# Reading a nanobody interface on a RelE/StbE toxin

The starting design is a nanobody that rests its CDRs and part of its framework against a helix of the target, while CDR3 also runs alongside the target's first strand. The target is a type II toxin-antitoxin mRNA interferase of the RelE/StbE family, from Candidatus Nomurabacteria.

Target sequence: MKIIPGKKFEKKVAKLPLVVQKALSSKLIIFVSNPFAVVLNNHQLHREKKQYRSINITADYRILYEQYDEDTVRLIDIDTHSNLY

Starting nanobody: QVQLQESGGGLVQAGDSLRLSCAASGRTYNIYVMGWFRQAPGKEREFVAASDEYEYQNDSVKGRFTISRNNAKNTVYLQMNSLKPEDTAVYYCVALIRELDSKGDTYEFRSYWGQGTQVTVSS

This is the structural model for those sequences.
């Protein structure tokens, strides 16, 4: 699997608390094994964001991503669920 | 461009210990995270543990398994203690490596997987 971080995603990751950056690495390695692992709570968004899916990184933090092709995903954004939804 | 080689698997008795090793070779300049997954026959692959600068473990093995790494050798280790028959599986090493895209413009992550090493725990 190939994961392409978008510019917005990368800028936000650099400013995250260390605890969230640590959770990111463990969740991304789970994601490449099984994107639909229960711990990720992977689900499609609604309305104008229907092209995006969400996965859980911590209790509060989510990644928005899009499926680019069968083996490639693009990471769009990372933030708390209240800021993203 | 990156090869992962697992070793240290085998047949042991319940309560025994094993240490698995996974060495990364090739273009290993920017390893983001390495980890272990396992798959028993007829089951889905499950997360065991991962390490970057810190250590992460699945709750099902917490307190029994310890992950560690040697960055100079690009090697990750899984110390497995108090083994149970339910730990019987093929154990796979995985790495996420941060690489430049084909144009050399942006970084992306690529996943690499080992061939697996069998661990069998008899009762």
């Amino acid at each position: 699997m190939k994961i392409i971080p978008g510019k917005k995603f990368e800028k936000k990751v650099a400013k995250l608390p260390l605890v969230v950056q640590k959770a990111l690495s463990s969740k991304l390695i789970i994601f490449v094994s099984n994107p639909f692992a229960v711990v990720l709570n992977n689900h499609q968004l609604h309305r104008e964001k229907k092209q995006y899916r969400s996965i859980n990184i911590t209790a509060d933090y989510r990644i928005l991503y899009e499926q680019y092709d069968e083996d490639t995903v693009r990471l769009i954004d990372i933030d708390t669920h209240s800021n993203l939804y | 461009q990156v090869q992962l080689q697992e070793s240290g698997g085998g047949l042991v008795q319940a309560g025994d210990s094993l240490r698995l090793s996974c060495a990364a070779s090739g273009r290993t300049y920017n390893i983001y995270v390495m980890g272990w997954f396992r798959q028993a026959p007829g089951k889905e692959r499950e997360f065991v543990a991962a390490s970057d600068e810190y250590e992460y473990q699945n709750d099902s093995v917490k307190g029994r398994f310890t992950i560690s790494r040697n960055n100079a050798k690009n090697t990750v280790y899984l110390q497995m203690n108090s083994l149970k028959p339910e730990d019987t599986a093929v154990y796979y090493c995985v790495a996420l490596i941060r690489e430049l895209d084909s144009k050399g413009d942006t970084y992306e992550f690529r996943s690499y997987w080992g061939q697996g090493t069998q661990v069998t725990v008899s009762s």

Residues are numbered sequentially along each chain, not by an antibody scheme. All structures and effects on binding here come from computation, not experiment.

Binder V33, F37, F47, A50, V94 and L96 gather around target I29 and its neighbours. CDR2 meets target K22, S25 and S26, and CDR3 makes backbone hydrogen bonds with M1 and I3. Each step alters the template, the best design so far.

## 1. R98->A + F109->R

Binder R98 only grazes target E10, while F109 packs against I3 and P5 and pairs its backbone with I3. The variant is a poorer predicted binder and is dropped.

A98 has no steady contact. R109 keeps the backbone bond and forms a salt bridge with E10, but loses the packing. A charge may be a poor trade for a nonpolar group here, though either substitution could be responsible.

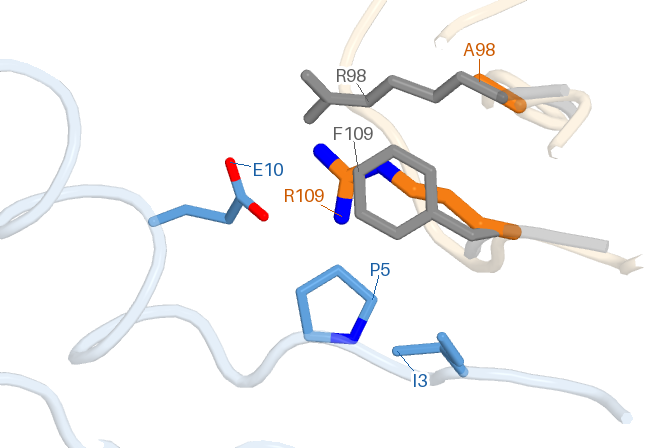
R98->A and F109->R near target I3, P5 and E10, with old side chains gray, new ones orange and target residues blue. Throughout, dashed lines are the polar contacts of just the one model drawn; a bond that most other predictions lack is treated as absent in the text.

## 2. Y56->L + Y107->W

Binder Y56 packs on target K22 and S26 and hydrogen-bonds to S25 and the K22 backbone. Y107 brushes P5. The pair is predicted to be neutral, and the template stays.

L56 retains only the S26 packing, and W107 remains peripheral. A new salt bridge from binder E53 to target K22 may offset the lost hydrogen bonds.

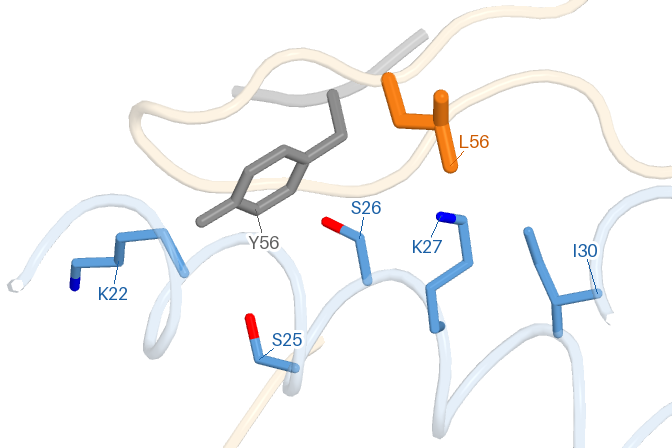
Y56->L beside target K22, S25 and S26.

## 3. Y32->R + Y56->H

Binder Y32 lies against target S25, and Y56 engages K22, S25 and S26. This variant is predicted to bind far worse and is discarded.

R32 finds no steady partner, and H56 touches only K22. Weakening two contacts with the same stretch of helix probably hurts, but their shares cannot be separated.

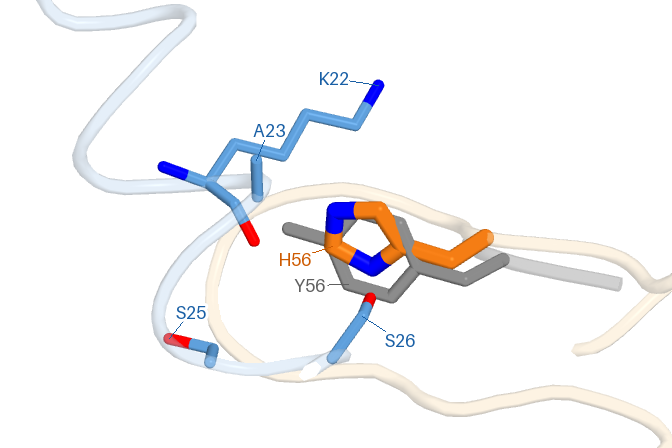
Y56->H beside target K22, S25 and S26.

## 4. Y56->L + F109->L

Binder Y56 hydrogen-bonds to the target helix, and F109 covers target I3 and P5. The result is a better predicted binder and becomes the template.

L56 packs on S26 and K27, while L109 keeps both packing and backbone pairing with I3. Binder A50 and E53 gain contacts with target S26 and K22, respectively. Since Y56->L was part of a neutral pair, F109->L may be the main contributor, but neither is tested alone.

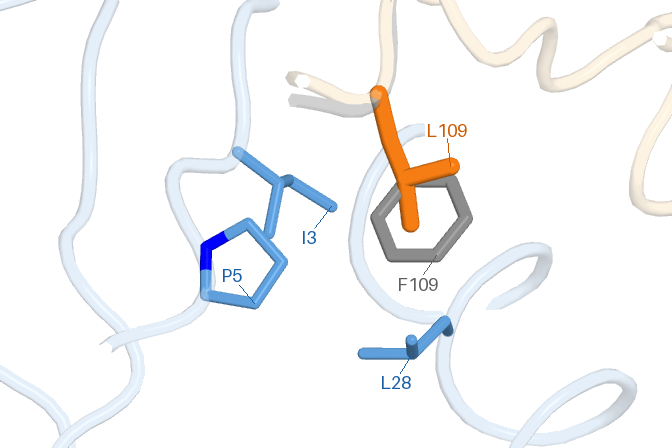
F109->L among target I3, P5 and L28.

## 5. A50->S

Binder A50, in CDR2, packs against target S26. The substitution is predicted to be beneficial and is carried forward.

S50 preserves that packing and adds a hydrogen bond to S26. The likely advantage is a hydroxyl that pairs with the target's serine while adding little bulk.

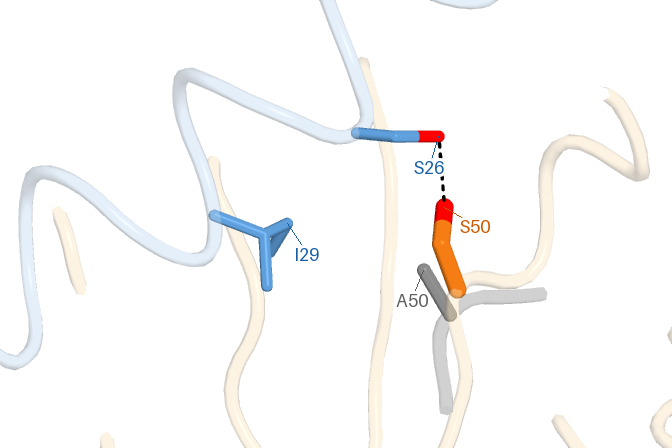
A50->S near target S26 and I29.

## 6. Y54->F

Binder Y54 rests on target V19, K22 and A23. Removing its hydroxyl leaves predicted binding about the same, so the template is unchanged.

F54 has no steady contact, while binder E53 picks up target A23. The tyrosine's packing apparently contributes little or is easily replaced.

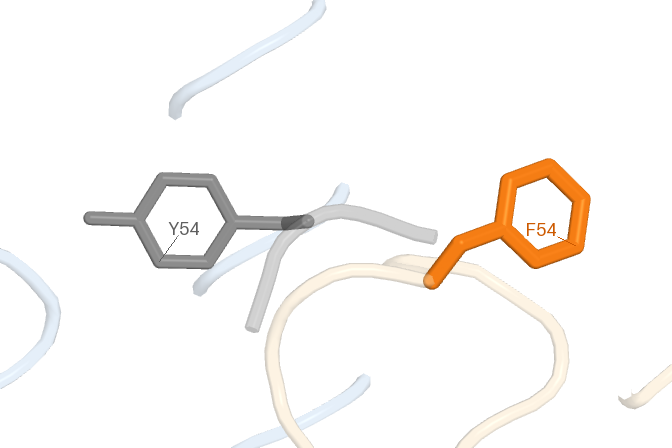
Y54->F with the old binder laid onto the new pose and no target residue close enough to draw.

## 7. V33->I + Y54->F

Binder V33 touches target S25 and I29, and Y54 touches V19, K22 and A23. Together the substitutions are predicted to be deleterious and are not kept.

I33 has the same partners as valine, and F54 meets only K22. Because Y54->F alone was neutral, suspicion falls on the bulkier isoleucine or on the combination, although no clash is evident.

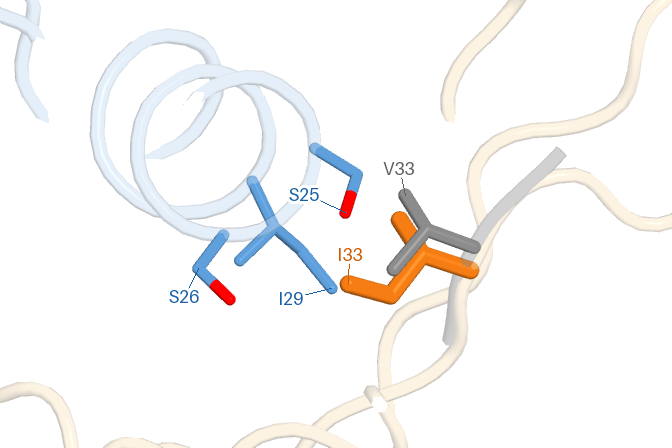
V33->I near target S25, S26 and I29.

## 8. V33->I + S111->D

Binder V33 sits on target S25 and I29. S111 packs on V32 and bonds to the M1 backbone through both its backbone and its side chain. The predicted effect is neutral, and the template stands.

I33 again keeps its partners. D111 loses the backbone pairing but retains the other contacts, and binder R98 forms a salt bridge with target E10. A gain from aspartate could be masking a cost from isoleucine.

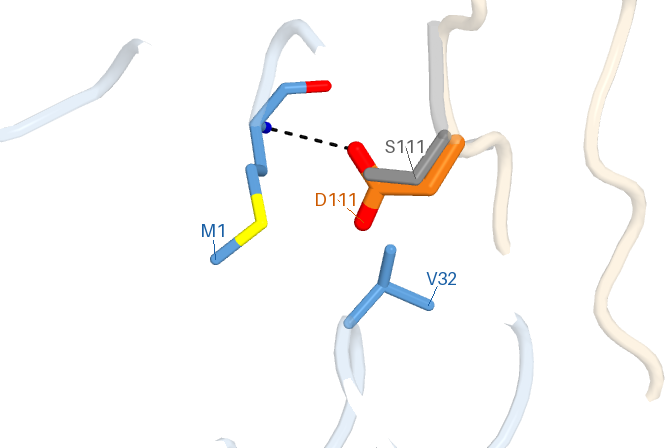
S111->D beside target M1 and V32.

## 9. G104->L

Binder G104, in CDR3, has no steady target contact. The variant is predicted to bind about equally well and is not adopted.

Leucine also fails to engage the target, which probably explains why the added hydrophobic surface earns nothing.

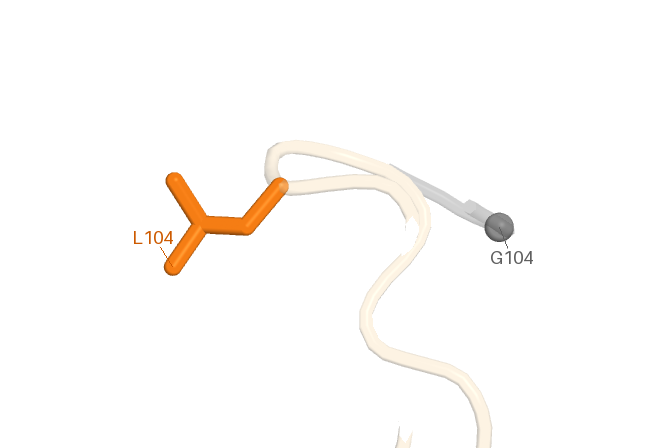
G104->L with the old binder laid onto the new pose and no target residue near enough to draw.

## 10. V33->T + E55->T

Binder V33 packs on target S25 and I29, whereas E55 makes no lasting contact. This is a poorer predicted binder, and the template is retained.

T33 keeps the same neighbours, and T55 stays out of contact. Threonine resembles valine in shape, but its hydroxyl may suit nonpolar I29 less well. An indirect effect from position 55 remains possible.

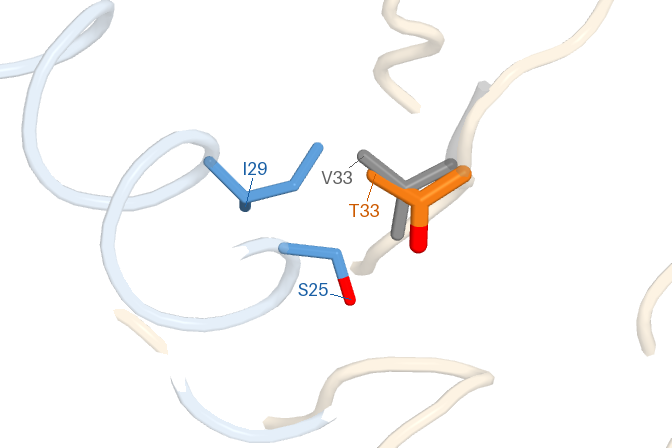
V33->T beside target S25 and I29.

## 11. Y32->H + R110->Y

Binder Y32 packs on target S25, and R110 lies against K2. The pair is predicted to bind worse and is set aside.

H32 trades packing for a hydrogen bond to S25, and Y110 still touches K2. Binder R98 and E108 also gain contacts with target E10 and K2, respectively. As in step 3, losing the tyrosine's broad packing surface may be costly, though it is not isolated.

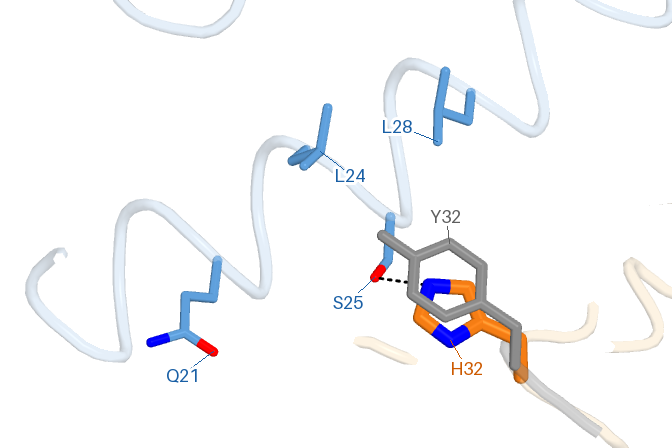
Y32->H near target Q21, L24, S25 and L28.

## 12. D52->L + Y107->I

Binder D52 packs on target K22 and hydrogen-bonds to S25, while Y107 skims P5. The change is predicted to be deleterious and goes no further.

L52 touches S25 but cannot make the side-chain hydrogen bond, and I107 only grazes I4 and P5. Binder S111 also loses a bond to target M1. New helix contacts from binder F37 and E53 apparently fail to compensate.

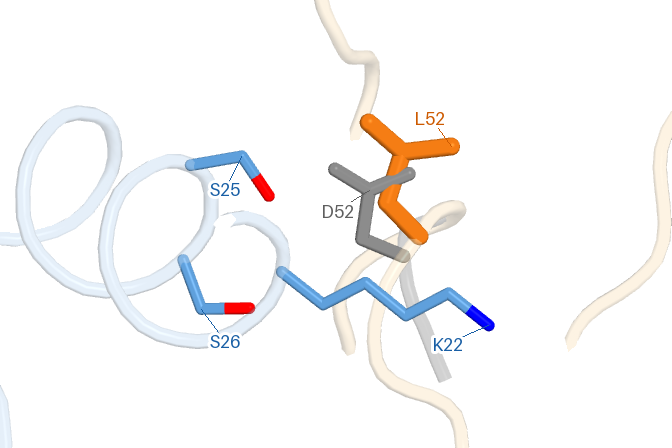
D52->L beside target K22, S25 and S26.

## 13. Y54->L + S111->D

Binder Y54 contacts target V19, K22 and A23, and S111 contacts M1 and V32. The variant is predicted to bind better and becomes the template.

L54 packs on V19 alone, a nonpolar match. D111 behaves as in step 8, the salt bridge from binder R98 to target E10 reappears, and binder E108 touches target K2. Aspartate may suit the positively charged start of the target chain, but the credit belongs to the pair.

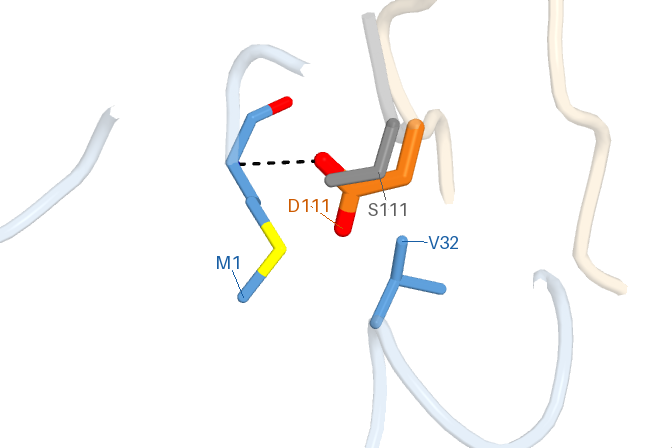
S111->D next to target M1 and V32.

## 14. L54->F + Q57->Y

Binder L54 packs on target V19, and Q57 has no steady partner. The outcome is a far poorer predicted binder, which is rejected.

F54 meets L18 and K22 instead of V19, and Y57 makes no lasting contact. Phenylalanine was tolerated in step 6, on an earlier template, and these contacts do not explain so large a drop.

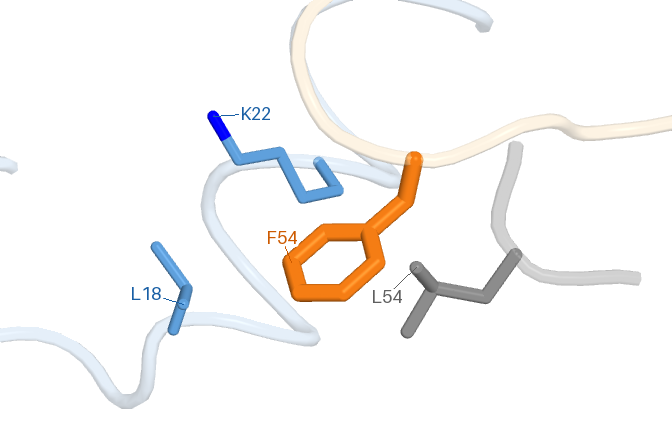
L54->F near target L18 and K22, with the old binder laid onto the new pose.

## 15. R110->K

Binder R110 packs on target K2, bringing two positive charges close. Lysine is predicted to be neutral, so arginine stays.

K110 leaves K2 and just brushes M1. Lost packing and relieved repulsion may roughly cancel.

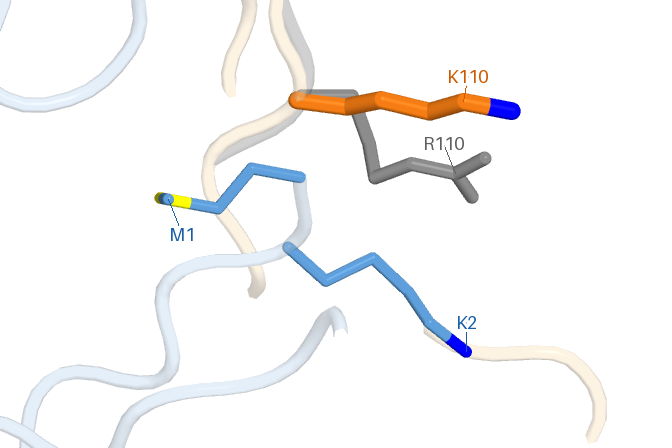
R110->K near target M1 and K2.

## 16. Y29->G + R110->Q

Binder Y29 has no steady target contact, and R110 sits against target K2. Predicted binding is essentially unchanged, and the template remains.

G29 is also out of contact. Q110 hydrogen-bonds to the M1 backbone, while the salt bridge between binder R98 and target E10 disappears. Neither that bridge nor the charge at 110 seems decisive.

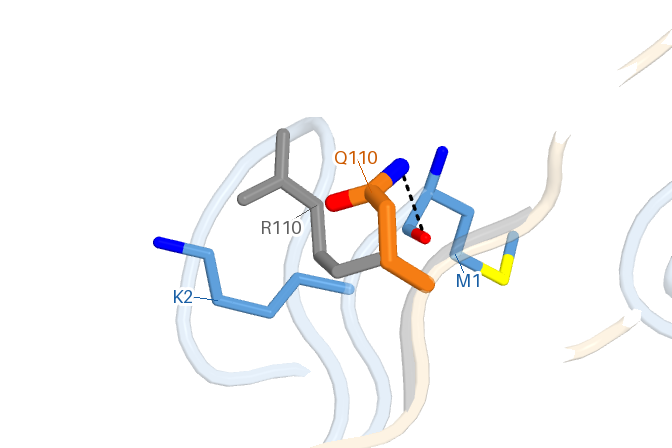
R110->Q near target M1 and K2.

## 17. S50->L

Binder S50 packs against target S26 and hydrogen-bonds to it. Leucine is predicted to be strongly deleterious and is not kept.

L50 touches S26 and I29 but loses the hydrogen bond. Binder F47 loses its contact with target I29, and D52 its packing on K22. The larger side chain probably crowds a site that accommodates alanine or serine.

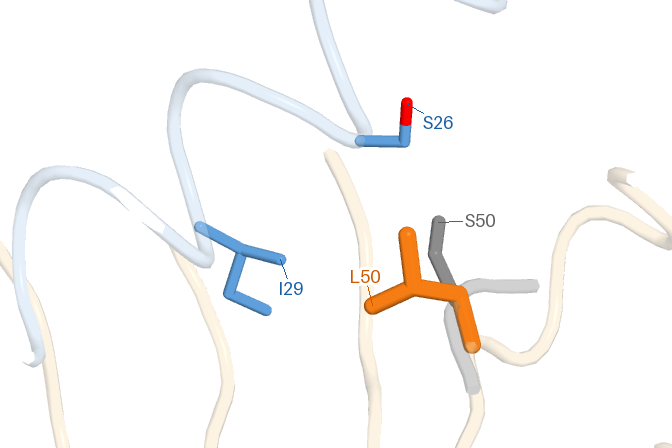
S50->L beside target S26 and I29.

## What the target wants

The best design is the template from step 13, carrying A50->S + Y54->L + Y56->L + F109->L + S111->D. It is predicted to bind far better than the start, with a confidently modelled interface.

Final nanobody: QVQLQESGGGLVQAGDSLRLSCAASGRTYNIYVMGWFRQAPGKEREFVASSDELELQNDSVKGRFTISRNNAKNTVYLQMNSLKPEDTAVYYCVALIRELDSKGDTYELRDYWGQGTQVTVSS

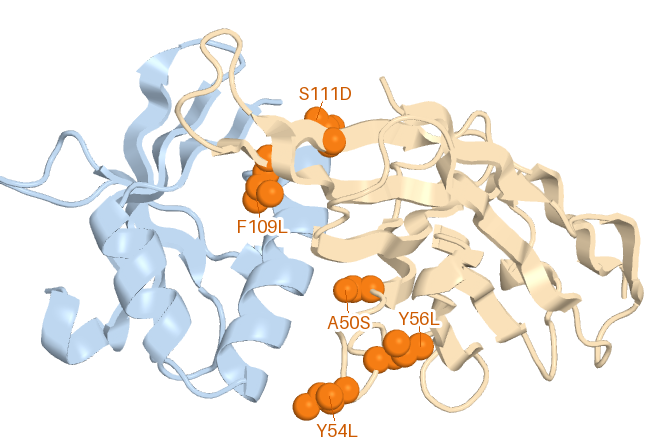
The final complex, with the target pale blue, the binder pale orange and side chains that differ from the start as orange spheres.

The predictions favor a nonpolar cluster around target I29, supplied by binder V33, F37, F47, V94 and L96, with R45 and W113 reaching target S33. Of these, only position 33 is varied, and neither isoleucine nor threonine appears in an improved design.

Around target K22, S25 and S26, they favor Y32 for packing, D52 for hydrogen bonding and a salt bridge, and a small hydroxyl at 50, the best isolated lesson here. Leucines at 54 and 56 each arrive in a beneficial pair, although L56 has no steady contact in the final model.

Along the target's first strand, they favor a nonpolar L109 with its backbone paired to I3, and D111 bonded to M1. Binder position 110 tolerates lysine or glutamine, and added bulk at 104 brings nothing. The predictions argue against bulk at 50 and, less conclusively, against giving up the packing at 32 and 109 or the hydrogen bond at 52.